Target: Ryanodine receptor Ryr domain-containing protein from *Catenuloplanes*: MSVFPIGTVAAVCHAANRALQTAIGDPRPSADIPEPWERAATEASIRAVLAGATPEELHDAWCALKVDDGWRYGPRRDPVTRTHPCLVPYDDLPEAERRKDALFHAIVRVLAGP

Starting antibody Fv, with heavy-chain residues marked H: and light-chain residues L:, each chain numbered sequentially: VH: EVQLVESGGGLIQPGGSLRLSCAASGFTFSDYWMSWVRQAPGKGLEWVSVIEDDGSTNYADSVKGRFTISRDNSKNTLYLQMSSLRAEDTAVYYCARLKRVNISYWGQGTMVTVSS VL: DIQMTQSPFTLSASVGDRVTITCRASQSLILFLNWYQQKPGKAPKLLIYAISILQSGVPSRFSGSESGTDFTLTISSLQPEDFATYYCQQSKNKPWTFGQGTKVEIK

Folding the sequences together gives this model.
């Protein structure tokens, strides 16, 4: 049985995230076609999941990158002020955000897993 | 402007001791992890030690028990106390400012030569 | 410890060539893979972090990518100032470890 190419899985993950952003009324949703850097970051995350990374490990990695890029906690996501509500320890994430992580892992395991 | 200036290198006999210093400026020193990275002549880079903003330390196995990293936040200075020096410790020692995922700035290095 | 195996150790190239340097990790790094450039007599400088993100001021001819546990630094069109030694480095686990380095020399 063939698994889908990583690029295809990344496109599915991007589309799913966009659909969720729309459903929750995110004022700055991702574009329909991801920027090259968004695609590369998603593909790297997919490979990490396939190598056994947990949702907590992925979250911690994402936080480390954001903090290094000058982002900090804020109650709303705002790329202008570089604030994000998910810049908290994994155990403090709202359940809705944990569900987004679980969805991503499920998509990856089904479509890109053996 | 970020600056890291190492000092204290020199020639020392095997078994000797030496203390390296790194004077930091242009950033809030106490907020950053700091590290030493070394490079033997003609060789690659080897991580030596890190001290975190909370004072926690970690060492490469090759130096554990012989080298001590420390910091003085009131003087914006990083230290490396080296003892029981061996010929294999001969290297340029770089002071490094760490971000959480990379080494964001490197000093110019100070040369340590361990030779009879 | 995470082992980083870099290849080739030495690479001869001409100005304008496409150059590819490979680094293999002994385990998944998630996003914790960086590339540094070092010119003779100088300290290393950060080129790329998190596999593919260019450090500020780094020319767009540099790029980074991943396939599995293999990481690649590419210089799309080599310039005279690019003759240097390049190191990969993992920052997932302490001790942070470097590849052996790749010296890019003029052909």
């Amino acid at each position: 049985m063939s698994v889908f190419p990583i690029g295809t899985v990344a496109a599915v993950c991007h589309a799913a995230n966009r659909a969720l952003q729309t459903a929750i009324g995110d004022p700055r949703p991702s574009a329909d076609i991801p920027e090259p850097w968004e695609r590369a970051a998603t593909e790297a995350s997919i490979r990490a999941v396939l190598a056994g990374a947990t949702p907590e490990e992925l979250h911690d990695a994402w936080c480390a990158l954001k903090v290094d890029d000058g982002w900090r906690y804020g109650p709303r996501r705002d790329p202008v002020t570089r604030t994000h509500p998910c810049l908290v320890p994994y155990d403090d994430l709202p359940e809705a955000e944990r569900r987004k992580d679980a969805l991503f892992h499920a998509i990856v395991r089904v479509l890109a897993g053996p | 402007e970020v600056q890291l200036v190492e000092s204290g290198g020199g020639l020392i006999q095997p078994g000797g001791s030496l203390r390296l210093s790194c004077a930091a400026s242009g950033f809030t020193f106490s907020d950053y992890w700091m590290s030493w990275v070394r490079q033997a002549p003609g060789k690659g880079l080897e991580w030596v030690s890190v001290i975190e903003d909370d004072g926690s330390t970690n060492y490469a196995d090759s130096v554990k028990g012989r080298f001590t990293i420390s910091r003085d936040n009131s003087k914006n200075t990083l230290y490396l106390q080296m003892s029981s020096l061996r010929a294999e410790d001969t290297a340029v020692y770089y002071c490094a400012r760490l971000k959480r995922v990379n080494i964001s700035y490197w000093g110019q290095g100070t040369m340590v030569t361990v030779s009879s | 410890d995470i082992q980083m195996t870099q290849s080739p150790f030495t690479l001869s190239a001409s100005v304008g060539d496409r150059v590819t340097i490979t680094c293999r990790a002994s385990q998944s790094l998630i996003l914790f893979l960086n590339w540094y450039q070092q010119k003779p007599g100088k300290a290393p400088k950060l080129l790329i972090y998190a596999i593919s993100i260019l450090q500020s001021g780094v020319p767009s001819r540099f790029s980074g990518s991943e396939s599995g546990t293999d990481f690649t630094l590419t210089i799309s069109s080599l310039q005279p100032e690019d003759f240097a030694t390049y190191y990969c480095q993992q920052s997932k686990n302490k001790p942070w470890t470097f590849g052996q380095g790749t010296k890019v020399e003029i052909k």

No one has measured how these antibodies bind; the structures and the outcomes below are all computed predictions.

## Round 1: H:V101N/L:S28R/L:S52Y

This triple replacement is less likely to bind than the starting design, by the model, so the parent stayed as it was. H:V101, in the third heavy-chain loop (CDR-H3), had packed against the target's A64 and L65, with its backbone hydrogen-bonded to D68. H:N101 made only slight contact with A64 and D68. In the light chain, L:R28 (CDR-L1) gained a salt bridge with the target's E57 and a hydrogen bond to the backbone of G52, while L:Y52 (CDR-L2) packed against A44 and R47. The whole pose moved, however, and L:A50 lost its packing on L65. Polar asparagine probably suits the greasy A64/L65 surface less well than valine.

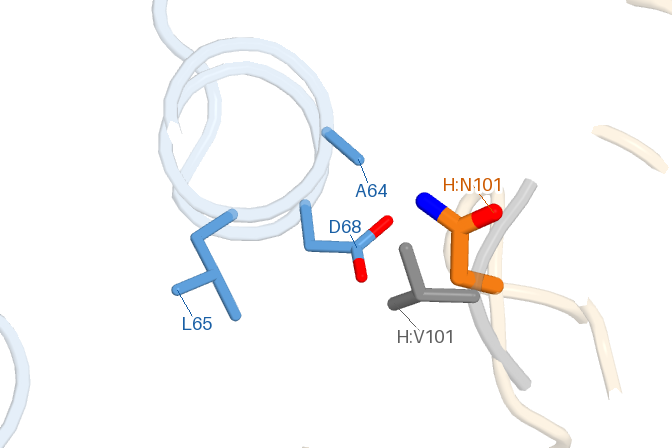
Close-up of H:V101N with the old side chain in gray, the new one in orange, and the target's A64, L65 and D68 in blue. Only one of the repeated predictions is pictured each time, with dashes for its possible hydrogen bonds; the text goes by what most predictions agree on, which may be fewer bonds.

## Round 2: H:V101W/L:Y49F

The pair is predicted to bind far more weakly, and the parent was kept. H:V101 had its packing on the target's A64 and L65 and its backbone bond to D68. L:Y49, a framework residue beside CDR-L2, packed on L65 and hydrogen-bonded to D69. With both replaced, the model could not settle on a placement for the antibody, so there are no new contacts to compare. One possible reason is size: tryptophan is much larger than valine and may not fit in that spot.

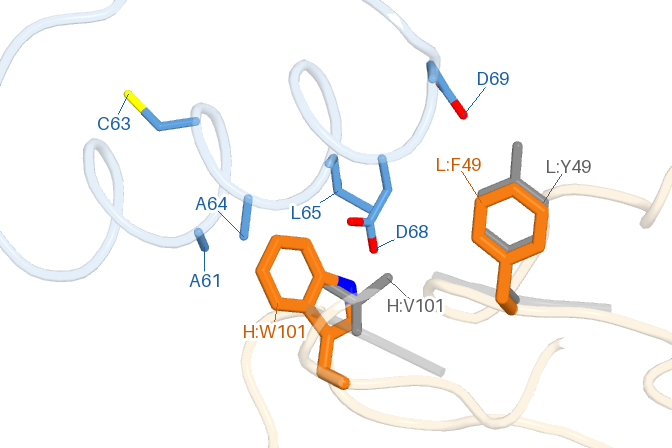
H:V101W and L:Y49F laid onto the parent's pose, with the target's A61, C63, A64, L65, D68 and D69.

## Round 3: L:F32W/L:S52D

By the model, this version is far less likely to bind, and neither replacement was carried forward. L:F32, in CDR-L1, had packed on the target's A61. L:S52, in CDR-L2, made only light contact with A40. The prediction gave no dependable arrangement for either new side chain. Tryptophan is bulkier than phenylalanine and may crowd the surface around A61, though the aspartate could equally be at fault.

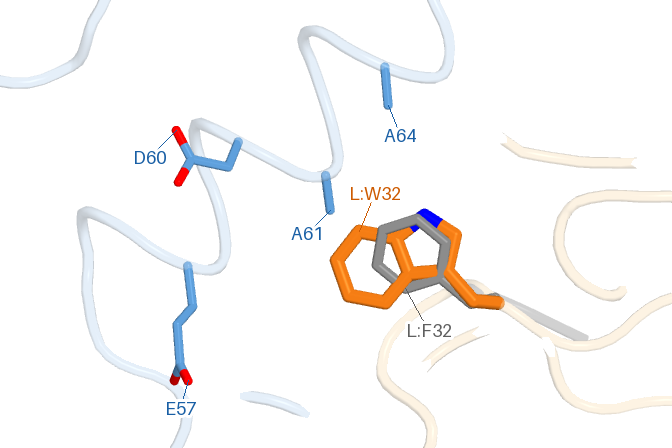
L:F32W laid onto the parent's pose, with the target's E57, D60, A61 and A64.

## Round 4: H:K99R/L:I30Y

The modelled interaction gets much weaker with these two replacements, and the parent held. H:K99, in CDR-H3, had packed on the target's D68, its side chain hydrogen-bonding to that residue's backbone. L:I30, in CDR-L1, had packed on A48. Neither contact could be traced afterwards, because no trustworthy pose emerged. Arginine keeps lysine's positive charge, so the larger, more polar tyrosine may be the poorer match, but the pair was never separated.

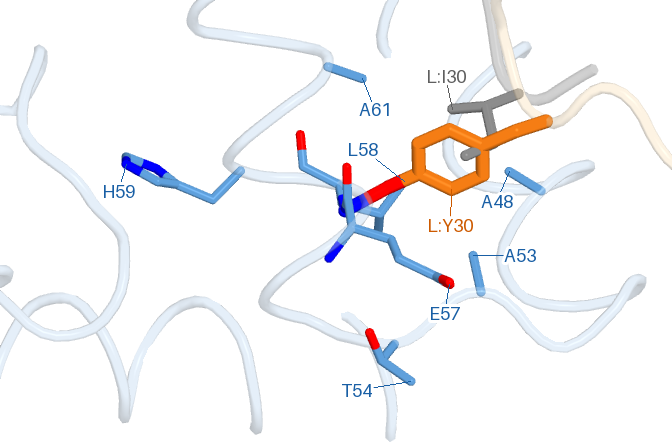
Close-up of L:I30Y with the target's A48, A53, T54, E57, L58, H59 and A61.

## Round 5: H:R100D/L:S28G

These replacements are predicted to destabilize the complex severely, so the parent went on unchanged. H:R100, in CDR-H3, had packed on the target's D68 and hydrogen-bonded to it through its backbone. L:S28 had only grazed A48 and A51. The variant's position on the target came out unresolved. Swapping a positive side chain for a negative one beside D68 should bring like charges together, a plausible cause of the loss.

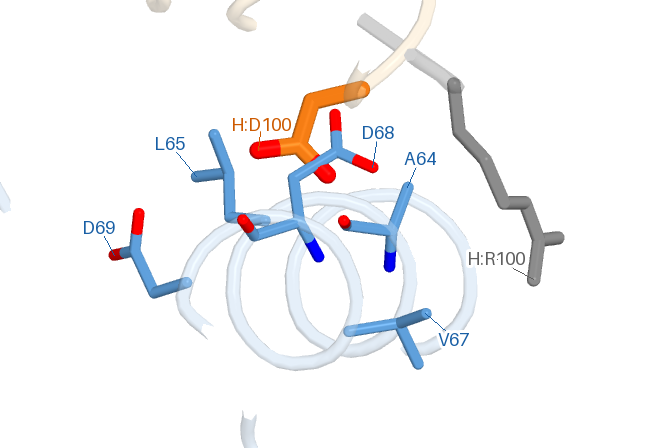
H:R100D laid onto the parent's pose, with the target's A64, L65, V67, D68 and D69.

## Round 6: L:F32I/L:Y49F

Here too the result is expected to be a far weaker binder, and the parent remained. L:F32 had packed on the target's A61, while L:Y49 packed on L65 and hydrogen-bonded to D69. The model found no reliable interface for the double variant. Phenylalanine lacks tyrosine's hydroxyl, so the side-chain hydrogen bond to D69 would no longer be possible. That may matter, although L:F32I also removed an aromatic ring.

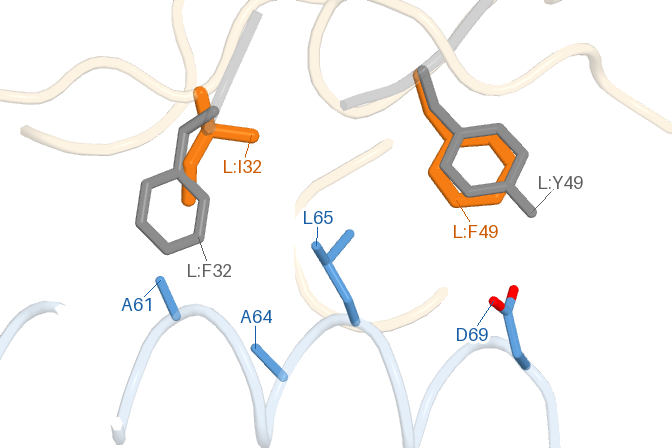
L:Y49F and L:F32I laid onto the parent's pose, with the target's A61, A64, L65 and D69.

## Round 7: H:R100K/H:S104D/L:F32Y

This combination is predicted to bind more tightly, and all three replacements passed into the new parent. H:K100 kept the backbone hydrogen bond and packing at the target's D68 and added packing on A64 and V67. H:D104, also in CDR-H3, had no steady contact with the target, just like the serine before it. L:Y32 packed on A61 as phenylalanine had, and nearby L:I53 (CDR-L2) now packed on L65. Lysine preserves the positive charge near D68, which may be why the change was tolerated; the gain itself can't be assigned to one replacement.

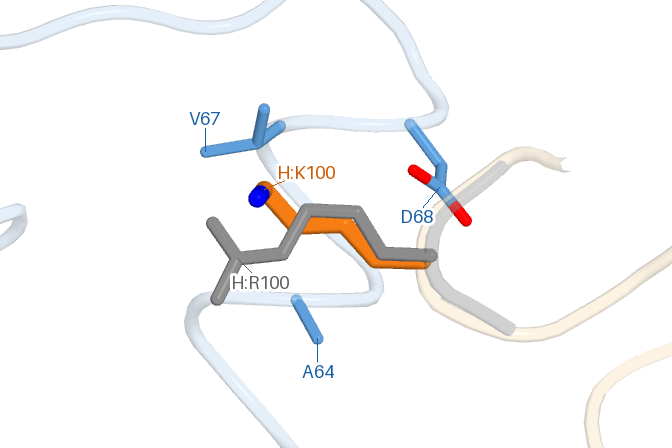
Close-up of H:R100K with the target's A64, V67 and D68.

## Round 8: H:N102S/L:S52A/L:Q55E/L:W96R

With these four replacements the antibody is more likely to bind, by the model, and all of them joined the parent. The contacts offer little explanation. H:S102, in CDR-H3, touched the target's D68 as lightly as asparagine had. L:A52 lost a faint contact with A40. Neither L:E55 (CDR-L2) nor L:R96 (CDR-L3) touched the target steadily, and the same was true of the residues they replaced. H:V101 even lost its packing on L65.

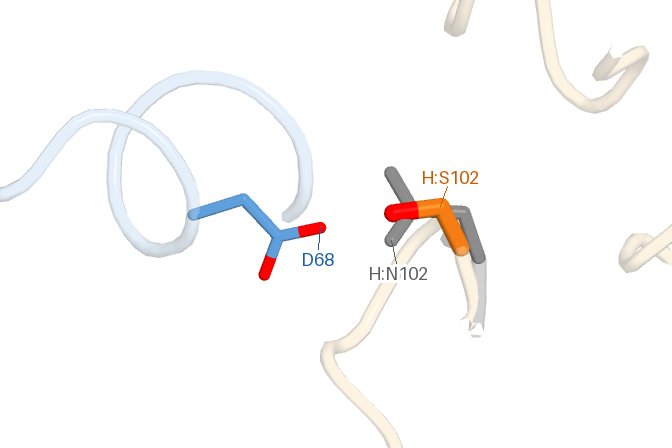
Close-up of H:N102S with the target's D68.

## Round 9: L:S28T/L:I53S

The modelled interaction stays about the same strength, so the replacements were not adopted. L:T28 kept a light contact with the target's A51. L:I53 had packed on L65, whereas L:S53 only skimmed W37 and L65. Elsewhere, H:S102 gained hydrogen bonds to D68 and L:I30 gained packing on A61, while H:V101 lost its packing on D68 and L:E66, a framework residue, lost its packing on R47. These gains and losses may roughly cancel.

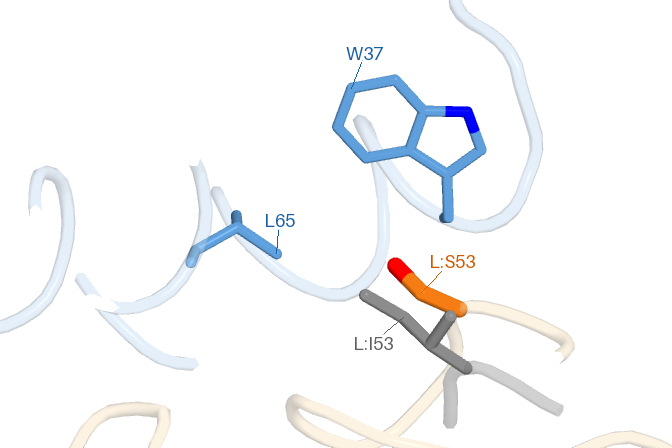
Close-up of L:I53S with the target's W37 and L65.

## Round 10: H:V101F/L:Y49S/L:I53L

This trio is predicted to bind far more weakly, and the parent stood. H:V101 had packed on the target's A64 and D68, with a backbone hydrogen bond to D68. L:Y49 had packed on L65 and D69 and hydrogen-bonded to D69, and L:I53 had packed on L65. The model offered no credible pose for the new set. Serine is far smaller than tyrosine and has no ring, so it probably can't cover the same surface, but the other two changes may have contributed.

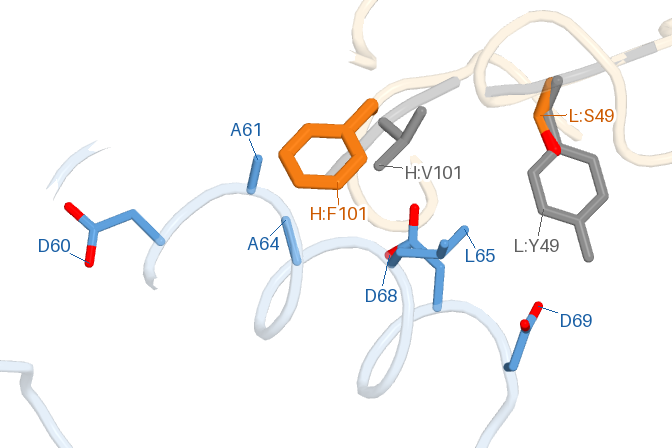
H:V101F and L:Y49S laid onto the parent's pose, with the target's D60, A61, A64, L65, D68 and D69.

## Round 11: H:K99I/L:I30V

By the model, this pair is far less likely to bind, and it was dropped. H:K99 had used its side chain to hydrogen-bond to the backbone of the target's D68, and L:I30 had packed on A48. Where the new residues would sit remained uncertain. Isoleucine has neither lysine's charge nor its ability to hydrogen-bond through the side chain, which may explain much of the drop. The valine's share is unknown.

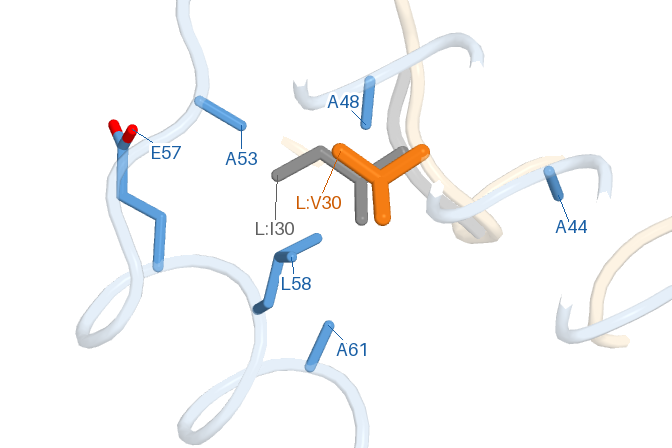
L:I30V laid onto the parent's pose, with the target's A44, A48, A53, E57, L58 and A61.

## Round 12: H:V101I/L:I53W

The pair is expected to be a stronger binder, and both replacements became part of the parent. H:I101 kept the packing on the target's A64 and D68 and the backbone bond to D68, and it added L65. L:W53 spread from L65 alone to W37, E38, A41, L65 and D69. H:S102 gained hydrogen bonds to D68, and L:I30 gained packing on A61, while L:A50 lost its packing on L65. Larger nonpolar side chains probably cover more of this surface, though the round doesn't show which one mattered more.

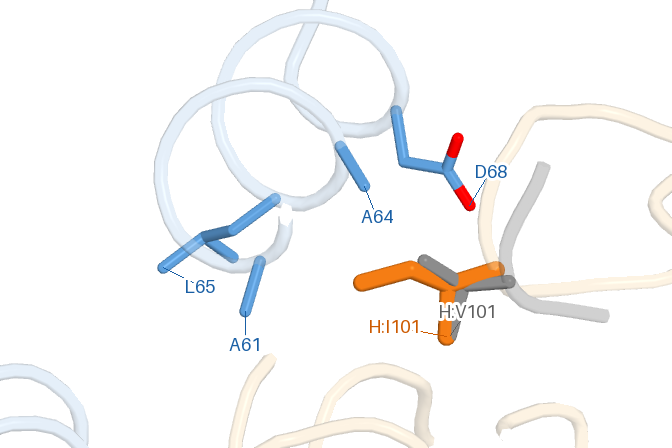
Close-up of H:V101I with the target's A61, A64, L65 and D68.

## Round 13: L:Y32R/L:Y49R

Putting two arginines here is predicted to destabilize the complex badly, and the parent was retained. L:Y32 had packed on the target's A61, with its side chain hydrogen-bonded to that residue's backbone. L:Y49 had packed on D68 and D69 and hydrogen-bonded to D69. The variant gave no interface worth trusting. Arginine's charge might seem suited to the aspartates, but it can't replace the aromatic rings, which may be what these positions need.

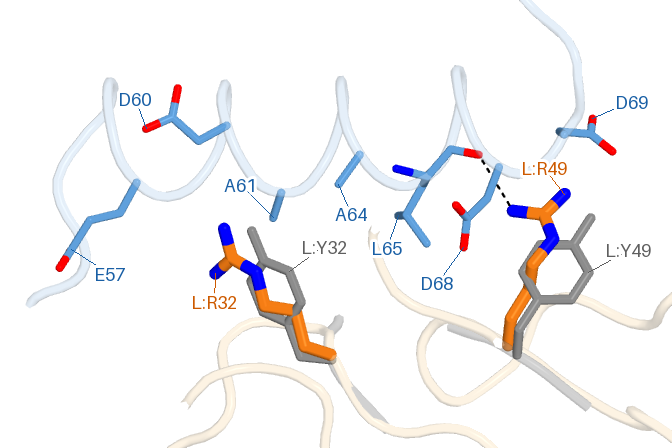
Close-up of L:Y49R and L:Y32R with the target's E57, D60, A61, A64, L65, D68 and D69.

## Round 14: H:K100L/H:I101F/L:I30L/L:Y32S

The modelled interaction becomes far weaker with this set, and none of it was kept. H:K100 had packed on the target's A64 and V67, and H:I101 on A64, L65 and D68; both had backbone hydrogen bonds to D68. L:I30 had packed on A48, E57 and A61, and L:Y32 had held A61 by packing and a hydrogen bond. No firm placement came back. Leucine removes the positive charge near D68, one likely cost among four changes.

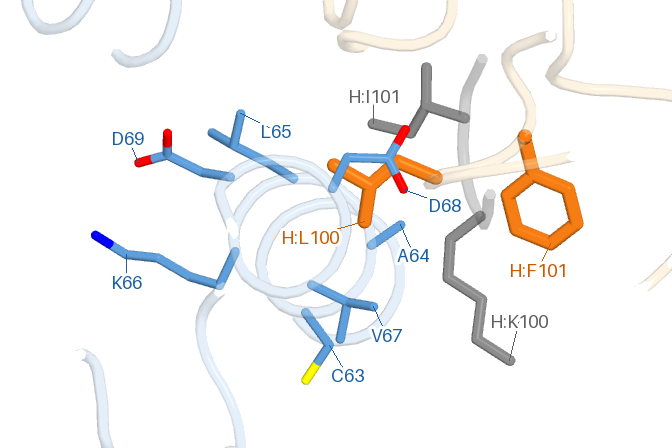
H:K100L and H:I101F laid onto the parent's pose, with the target's C63, A64, L65, K66, V67, D68 and D69.

## Round 15: L:I30L/L:L31R/L:A50L

This version is expected to be a much weaker binder, so the parent carried on. L:I30 had packed on the target's A48, E57 and A61. Its neighbor L:L31 had packed on A41, A61 and L65, and L:A50, in CDR-L2, had lightly touched L65. The model could not place the altered loops with any assurance. A charged arginine is a poor match for the nonpolar patch under L:L31, a probable contributor.

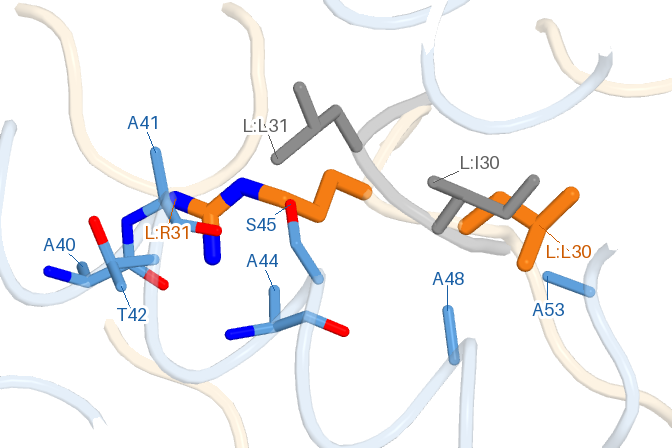
L:L31R and L:I30L laid onto the parent's pose, with the target's A40, A41, T42, A44, S45, A48 and A53.

## Round 16: H:K100R/L:L31I/L:A52S/L:W53I

These four replacements are predicted to bind far more weakly than the parent, and they were set aside. This time the contacts could be compared. H:R100 kept lysine's contacts with the target's A64, V67 and D68 and added packing on D68. The light chain lost ground: L:I31 kept only A61, L:S52 lost W37, and L:I53 kept only L65. The hydrogen bonds from H:S102 to D68 disappeared as well. Isoleucine's smaller surface at L:53 may account for part of the decline.

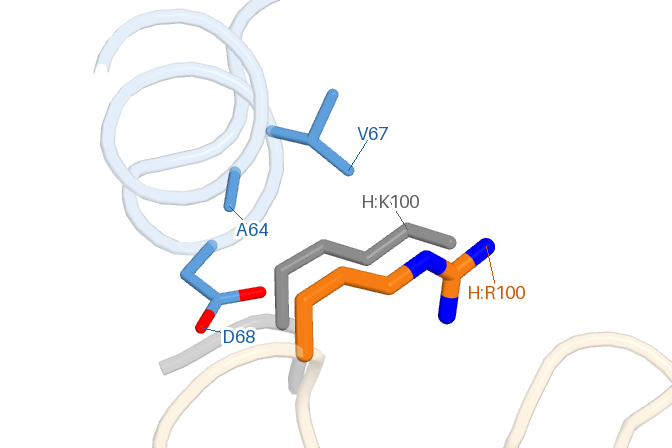
Close-up of H:K100R with the target's A64, V67 and D68.

## The final design

The best design overall is the parent that emerged from round 12, predicted to bind far more tightly than the starting antibody.

Final antibody Fv: VH: EVQLVESGGGLIQPGGSLRLSCAASGFTFSDYWMSWVRQAPGKGLEWVSVIEDDGSTNYADSVKGRFTISRDNSKNTLYLQMSSLRAEDTAVYYCARLKKISIDYWGQGTMVTVSS VL: DIQMTQSPFTLSASVGDRVTITCRASQSLILYLNWYQQKPGKAPKLLIYAIAWLESGVPSRFSGSESGTDFTLTISSLQPEDFATYYCQQSKNKPRTFGQGTKVEIK

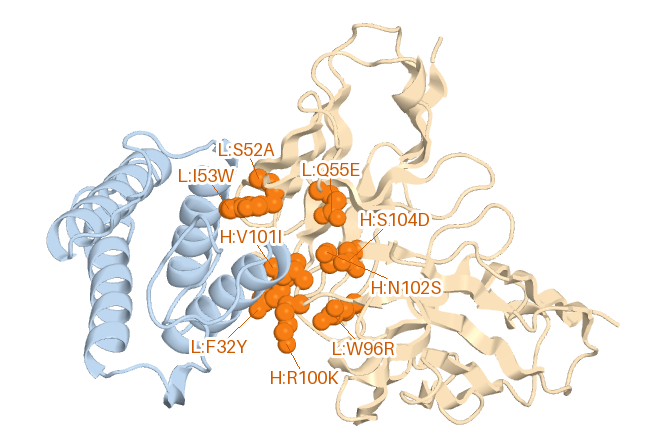
The whole final complex, with the target in pale blue, the binder in pale orange, and the side chains that differ from the start as orange spheres.

## What this target wants from a binder

The predictions favor a binder that covers a nonpolar patch around the target's A41, A48, A61, A64 and L65 while holding on to D68 and D69 at its edge.

In CDR-H3, they favor lysine at H:99 and a positive side chain at H:100. Aspartate and leucine at H:100 both appeared in failed combinations; lysine against arginine was never tested alone. H:101 seems to want a mid-sized aliphatic residue: isoleucine came with a gain, while asparagine, phenylalanine and tryptophan all came with losses. Serine at H:102 can hydrogen-bond to D68, though not in every model.

In the light chain, isoleucine at L:30 and leucine at L:31 look best left alone, since even similar aliphatic residues appeared only in losing sets. L:32 favors phenylalanine or tyrosine, and L:49 favors tyrosine, which combines a ring with a hydrogen bond to D69. Tryptophan at L:53 offers the broadest contact, reaching W37. L:E66, never varied, forms a salt bridge with R47 in the final model.

The predictions advise against a negative charge beside D68, arginine at L:31, L:32 or L:49, and large aromatics at H:101. Most of these replacements were tested in groups, so each lesson is a lead to test singly.